# Shaping a minibinder for a viral helicase domain

The target is the SF3 helicase domain of the RNA1 polyprotein from Grapevine chrome mosaic virus: MKDLLELQKRMMRCGTVTGRRKEPVWIYLWGPSHCGKSNFMDVLGMALCKHFDLPYTVCGRNVKDSFFSGYMGQTIMEIDDLSSIKTDPPMEGELINLVSCKDYPLNMADVADKPIYFKSQFVISSSNQEDVPAGAGVRDISSYRSRKAALIEVRRKPGVIFDPDNA

The starting design is a 77-residue minibinder: MKRIDADTLRRLANGATPANAVDIYVTIREYPDGSLNAYIGDDPDAEPQHFRNREEYADALADELDDRFAELYRRRQ

Folding the sequences together gives this model.
Amino acid sequence: MKDLLELQKRMMRCGTVTGRRKEPVWIYLWGPSHCGKSNFMDVLGMALCKHFDLPYTVCGRNVKDSFFSGYMGQTIMEIDDLSSIKTDPPMEGELINLVSCKDYPLNMADVADKPIYFKSQFVISSSNQEDVPAGAGVRDISSYRSRKAALIEVRRKPGVIFDPDNA
Amino acid sequence: MKRIDADTLRRLANGATPANAVDIYVTIREYPDGSLNAYIGDDPDAEPQHFRNREEYADALADELDDRFAELYRRRQ
């Protein structure tokens, strides 16, 4: 078992031969609080993995953590509440590098985990913000926006009694 | 039970700009036994479908996903 874990870590430390990778598909959900974004993220992630015959593995990105703690090359990186708080470094700037075709080594806390390259095929984010907030440190807003493969506004169905605590 | 709205998902694969954004209405209600009533689509009047659990719902959604997501993924090479 220990030897298998070490082999997995070594595979995660390898970039590509050309320094280029398949750009992850970034799906951006936005809408008001308590409209079902998080439940949709979960089901959508499961469905994508089933559709593409990928392992359903998810790394939840804690935007308050400057390190990518717990990242192990999961199929999906989920980013909840994107742009809800200012972070250092700005998560929007990190997204420019995550959603890219160039190899991207991640900032990992443990020396034994450095470098680990971002290899996820999907990034799924949720936000109350349709767009990048002012002061987020994104120099090329057009480039940031164009990285979103899908922009989905999530709304609660009209006339349905919504009870997020009983979901 | 109505099927998940695959045409809405196909429209999502056409582009990711504010001008191309698609409004999706979401109702997901999970019961204590793990079963769900869920709707995801662009029809605000559609009735939710019943699923025995999240896995059954994800299977149904996966069956309806458009090859457009696959093609978009391949194009980003």
């Amino acid at each position: 078992m220990k030897d298998l874990l070490e082999l997995q870590k070594r595979m995660m430390r390898c970039g590509t031969v050309t320094g280029r990778r398949k750009e992850p598909v970034w799906i951006y959900l936005w809408g008001p609080s308590h409209c079902g974004k998080s439940n949709f993220m979960d089901v959508l992630g499961m469905a994508l993995c089933k559709h593409f015959d990928l392992p359903y593995t998810v790394c939840g990105r804690n935007v308050k953590d400057s390190f990518f703690s717990g990242y192990m090359g999961q199929t999906i990186m989920e980013i909840d509440d994107l742009s809800s708080i200012k972070t250092d470094p700005p998560m929007e700037g990190e997204l420019i590098n995550l959603v890219s075709c160039k190899d991207y080594p991640l900032n990992m806390a443990d020396v034994a985990d450095k470098p680990i390259y971002f290899k996820s095929q999907f990034v799924i984010s949720s936000s109350n913000q349709e767009d990048v907030p002012a002061g987020a440190g994104v120099r090329d807003i057009s480039s940031y926006r164009s990285r979103k493969a899908a922009l989905i506004e999530v709304r609660r169905k009209p006339g349905v009694i919504f009870d997020p605590d009983n979901a | 039970m109505k099927r998940i709205d695959a045409d809405t998902l196909r429209r999502l694969a056409n582009g990711a700009t504010p001008a191309n954004a698609v409004d999706i209405y979401v109702t997901i209600r999970e019961y204590p036994d793990g079963s769900l009533n869920a709707y995801i689509g662009d029809d605000p009047d559609a009735e939710p479908q019943h699923f025995r659990n999240r896995e059954e719902y994800a299977d149904a959604l996966a069956d309806e996903l458009d090859d457009r997501f696959a093609e978009l993924y391949r194009r980003r090479q």

The target site combines a helical face, running from Asn39 to Phe52, with a strand from Ala150 to Arg155 and the loop beyond it. All structures and binding changes here are computed predictions, not measurements. Each mutant is built on the running best and compared with it, and mutations always refer to the binder.

## 1. D5T and I24F

Binder Asp5 sits in a loop and Ile24 in the first strand; their contacts are unknown because the starting design cannot be placed reliably. How does binding compare after D5T and I24F?

Prediction: It improves, and both mutations carry forward. Phe24 rests against target Phe40, while its backbone hydrogen-bonds to target Glu153 and Arg155. Thr5 only grazes the target, so aromatic packing is the likelier explanation, though neither mutation is tested alone.

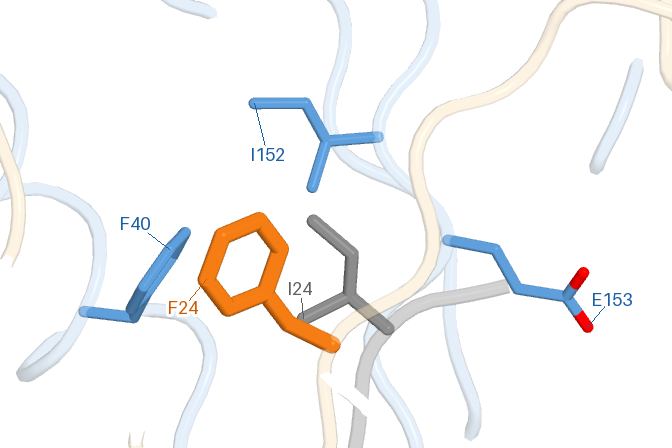
I24F beside target Phe40, Ile152 and Glu153, with the old side chain gray, the new one orange and target residues blue. Throughout, dashed lines are the polar contacts of just the one model drawn; the discussion ignores those that don't recur across predictions.

## 2. D23H and L61P

Binder Asp23, in the first strand, forms a salt bridge with target Arg155. Leu61, in the second helix, nestles among target Phe40, Val43, Leu44 and Ala47. Which way do D23H and L61P push binding?

Prediction: Downward, with no dependable docking arrangement. Proline may disrupt the helix, and histidine gives up the negative charge.

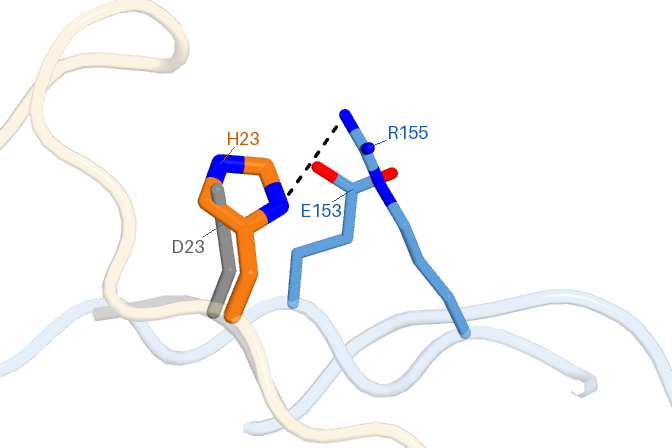
D23H near target Glu153 and Arg155.

## 3. F24I and E55D

Binder Phe24 touches target Phe40, while Glu55 in the second helix pairs with target Lys50. Does binding drop with F24I and E55D?

Prediction: Yes, slightly. Asp55 keeps the salt bridge, and Ile24 keeps the backbone bonds but contacts target Ile152 instead of Phe40. Losing the aromatic pairing may explain the dip.

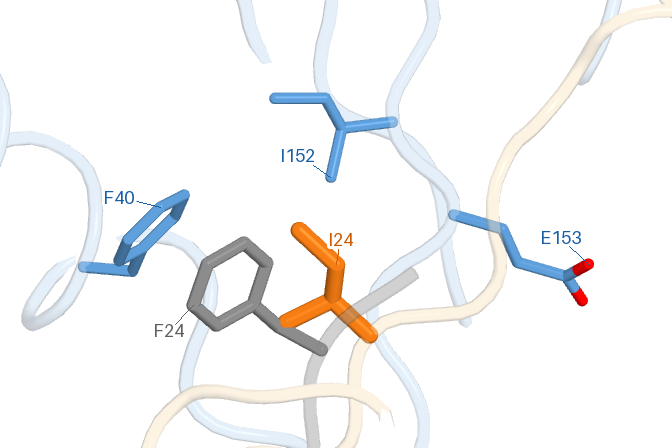
F24I among target Phe40, Ile152 and Glu153.

## 4. K2N and V26Q

Of these two binder loop residues, Lys2 has no lasting contact, while Val26 lies against target Phe40 and Val154. Should we expect K2N and V26Q to keep, gain or lose binding?

Prediction: A loss is likely, and the binder's placement becomes uncertain. Polar glutamine plausibly fits poorly between hydrophobic neighbors.

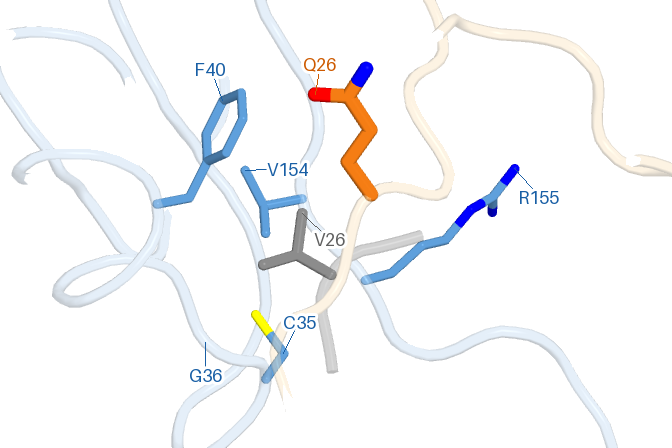
V26Q with target Cys35, Phe40, Val154 and Arg155.

## 5. R3N and A21R

In the binder's loops, Arg3 brushes target His51 and Ala21 meets target Leu151. Do R3N and A21R make a gain-of-binding mutant?

Prediction: No, it loses binding, and no convincing complex emerges. Arginine may be too bulky for alanine's spot.

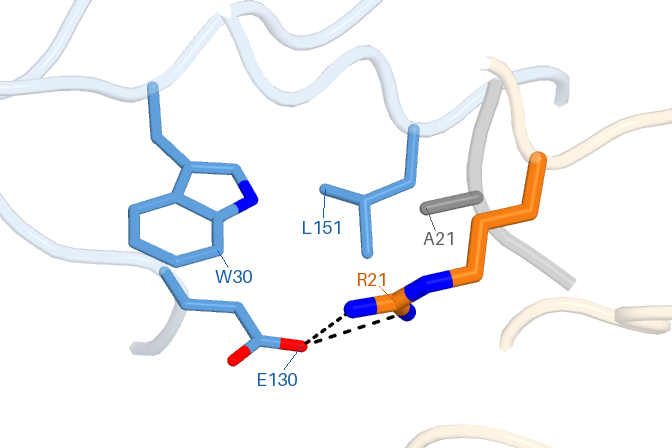
A21R near target Trp30, Glu130 and Leu151.

## 6. A6L and P18K

Binder Ala6, in the first helix, touches target Phe52, and loop residue Pro18 touches target Glu130. Following A6L and P18K, how does the mutant compare with the running best?

Prediction: It binds better, and both mutations stay. Leu6 reaches target Phe122 as well as Phe52, and Lys18 forms a salt bridge with target Glu130. Fuller hydrophobic packing and charge pairing could each contribute.

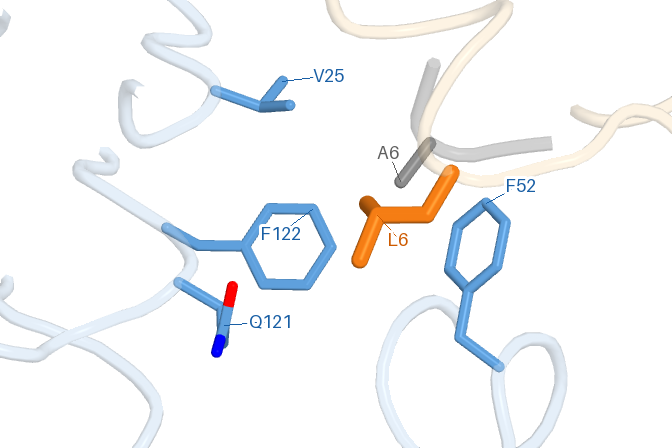
A6L among target Val25, Phe52, Gln121 and Phe122.

## 7. Y39R and R54Q

Binder loop residue Tyr39 leans on target Lys157 and Phe162. Arg54, in the second helix, pairs with target Asp42 and touches target Val43 and Met46. In which direction do Y39R and R54Q move binding?

Prediction: Sharply downward. Arg39 finds no stable partner, and Gln54 retains only target Met46. Giving up aromatic packing and a salt bridge together probably accounts for the fall.

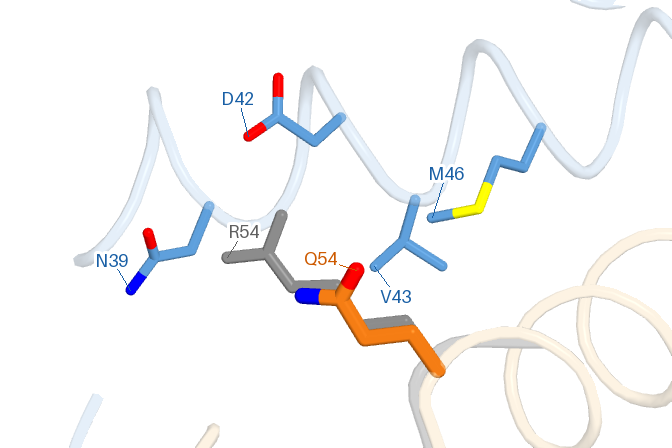
R54Q beside target Asn39, Asp42, Val43 and Met46.

## 8. T27I and P44Q

In the binder's loops, Thr27 hydrogen-bonds to the backbone of target Lys157 and touches target Phe162, while Pro44's backbone bonds to the same lysine. Do T27I and P44Q reduce binding?

Prediction: Yes, it drops. Gln44 preserves its bond, but Ile27 shifts to target Asn39, and binder Val26 leaves target Phe40 and Val154. Threonine's hydroxyl may hold this loop in position.

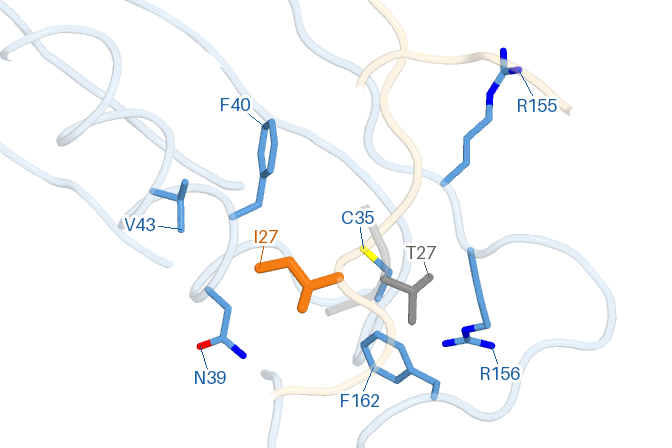
T27I with nearby target residues including Asn39, Phe40 and Phe162.

## 9. L6A and R29L

Binder Leu6 spans target Phe52 and Phe122, and Arg29, in the second strand, lies on target Phe162. Is the L6A and R29L mutant expected to keep, gain or lose binding?

Prediction: It is likely to lose binding. Ala6 no longer reaches target Phe122, and Leu29 merely skims the target's loop. Both mutations thin the packing, so either could be responsible.

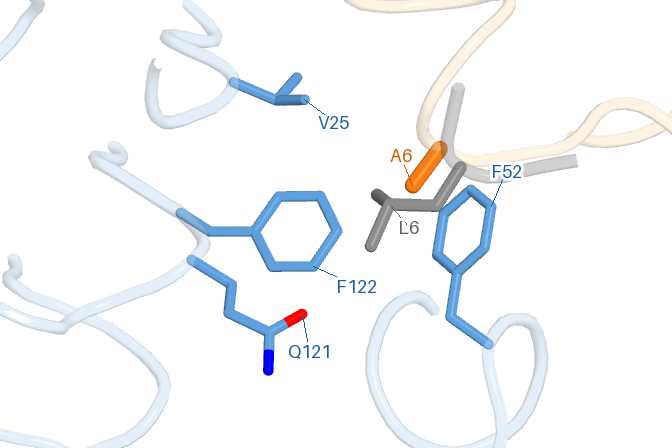
L6A facing target Val25, Phe52, Gln121 and Phe122.

## 10. I28F and Y57I

Binder loop residue Ile28 contacts target Asn39 and Phe40, and Tyr57 in the second helix contacts target Val43. Should I28F with Y57I count as a gain in binding?

Prediction: No, binding is about the same, and the running best stands. Phe28 adds target Val43, which Ile57 also touches. Both positions may tolerate hydrophobic swaps, or their effects may cancel.

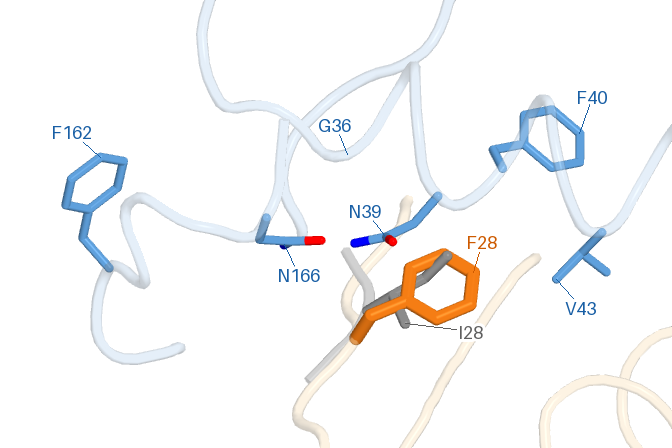
I28F with nearby target residues including Asn39, Phe40 and Val43.

## 11. V22I and E55D

Binder Val22, in the first strand, makes backbone hydrogen bonds with target Leu151 and Glu153. Glu55 now rests on target Met46. How does binding compare after V22I and E55D?

Prediction: It is far better, giving a new running best. Ile22 keeps the backbone bonds, and Asp55 forms a salt bridge with target Lys50. That pairing may help, but E55D also appears in the slightly poorer mutant 3, and the contacts do not explain so large a gain.

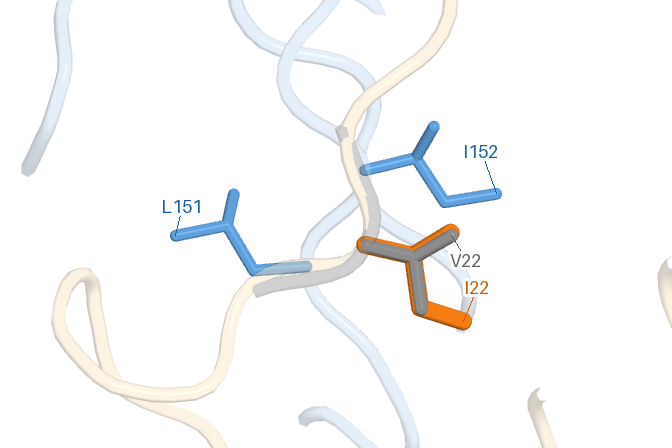
V22I alongside target Leu151 and Ile152.

## 12. I22L and Y25D

In the binder's first strand, Ile22 pairs with the target backbone, and Tyr25 covers target Arg155 through Pro158. Which way do I22L and Y25D push binding?

Prediction: Downward. Leu22 adds contact with target Ile152. Asp25 gains salt bridges to target Arg155 and Lys157 but loses target Arg156 and Pro158, suggesting that a broad ring serves better here than a complementary charge.

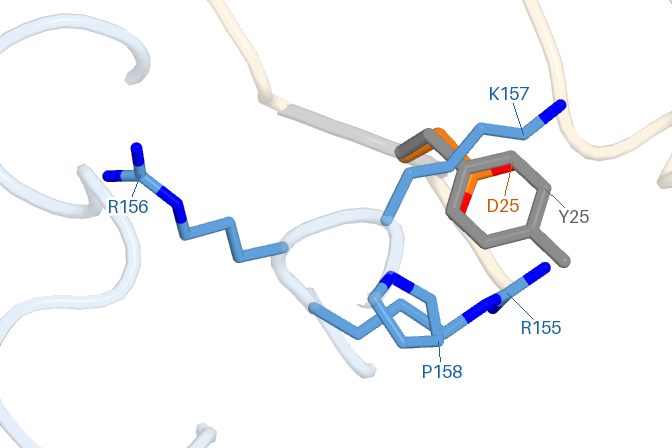
Y25D against target Arg155, Arg156, Lys157 and Pro158.

## 13. I4N and N37F

Binder loop residue Ile4 bonds through its backbone to target His51, and Asn37, in the third strand, lightly touches target Phe162. Does binding fall with I4N and N37F?

Prediction: Yes, it falls. Phe37 settles against target Phe162, but Asn4 loses the hydrogen bond. A loosened N-terminal loop may outweigh the added packing.

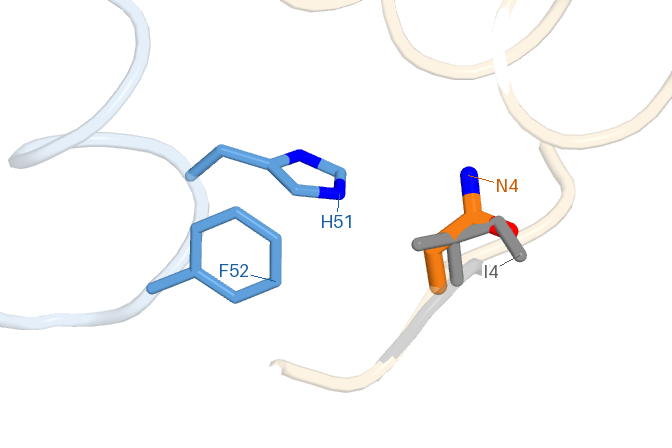
I4N near target His51 and Phe52.

## 14. D23E and Y25W

Binder Asp23 pairs with target Arg155 but sits near the like-charged target Glu153. Tyr25 lies along target Arg155 through Pro158. Are D23E and Y25W expected to keep, gain or lose binding?

Prediction: A slight gain is likely, and both are kept. Glu23 loses the salt bridge and remains near the like charge, while Trp25 covers the same stretch as tyrosine. Its larger ring may compensate, though the contacts leave this unsettled.

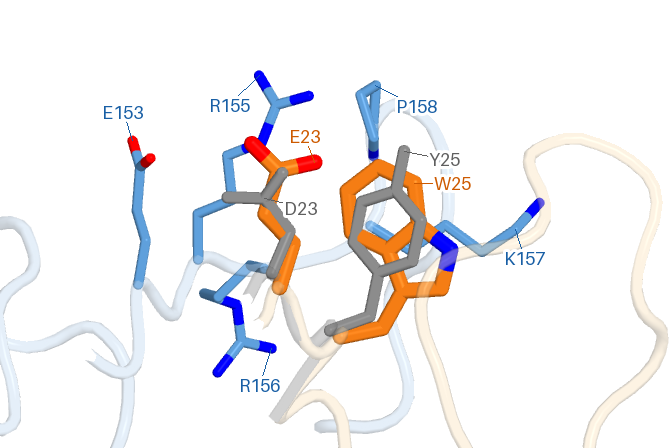
Y25W and D23E with target Glu153 and Arg155 through Pro158.

## What this target wants

The overall best carries D5T, A6L, P18K, V22I, D23E, I24F, Y25W and E55D, and is predicted to bind far better than the start: MKRITLDTLRRLANGATKANAIEFWVTIREYPDGSLNAYIGDDPDAEPQHFRNRDEYADALADELDDRFAELYRRRQ

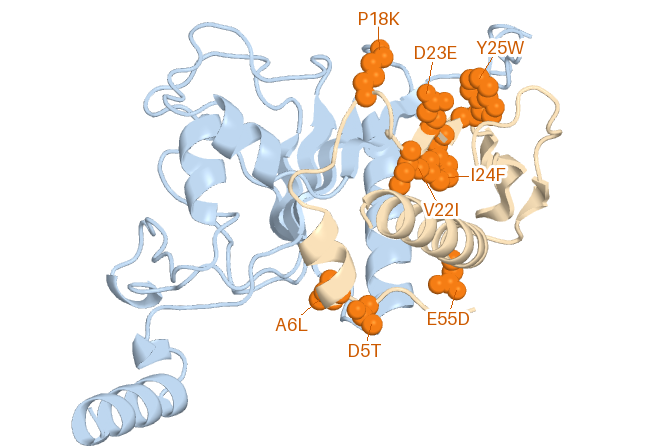
The final complex, with the target pale blue, the binder pale orange and side chains that differ from the start as orange spheres.

The predictions favor a binder whose backbone at positions 22, 24 and 26 pairs with the target's strand. Along that stretch, they prefer aromatic rings at 24 and 25, a compact hydrophobic residue at 26 and threonine at 27.

On the binder's helices, they favor leucine at 6 against target Phe52 and Phe122, and leucine at 61 against the target's helical face. Arginine at 54 and an acidic residue at 55 complement target Asp42 and Lys50.

Because the mutations come in pairs, individual roles remain inferences. With that caveat, the predictions discourage proline in the second helix, a bulky charge at binder position 21, and trading packing residues at 25, 26 or 39 for charged or strongly polar ones.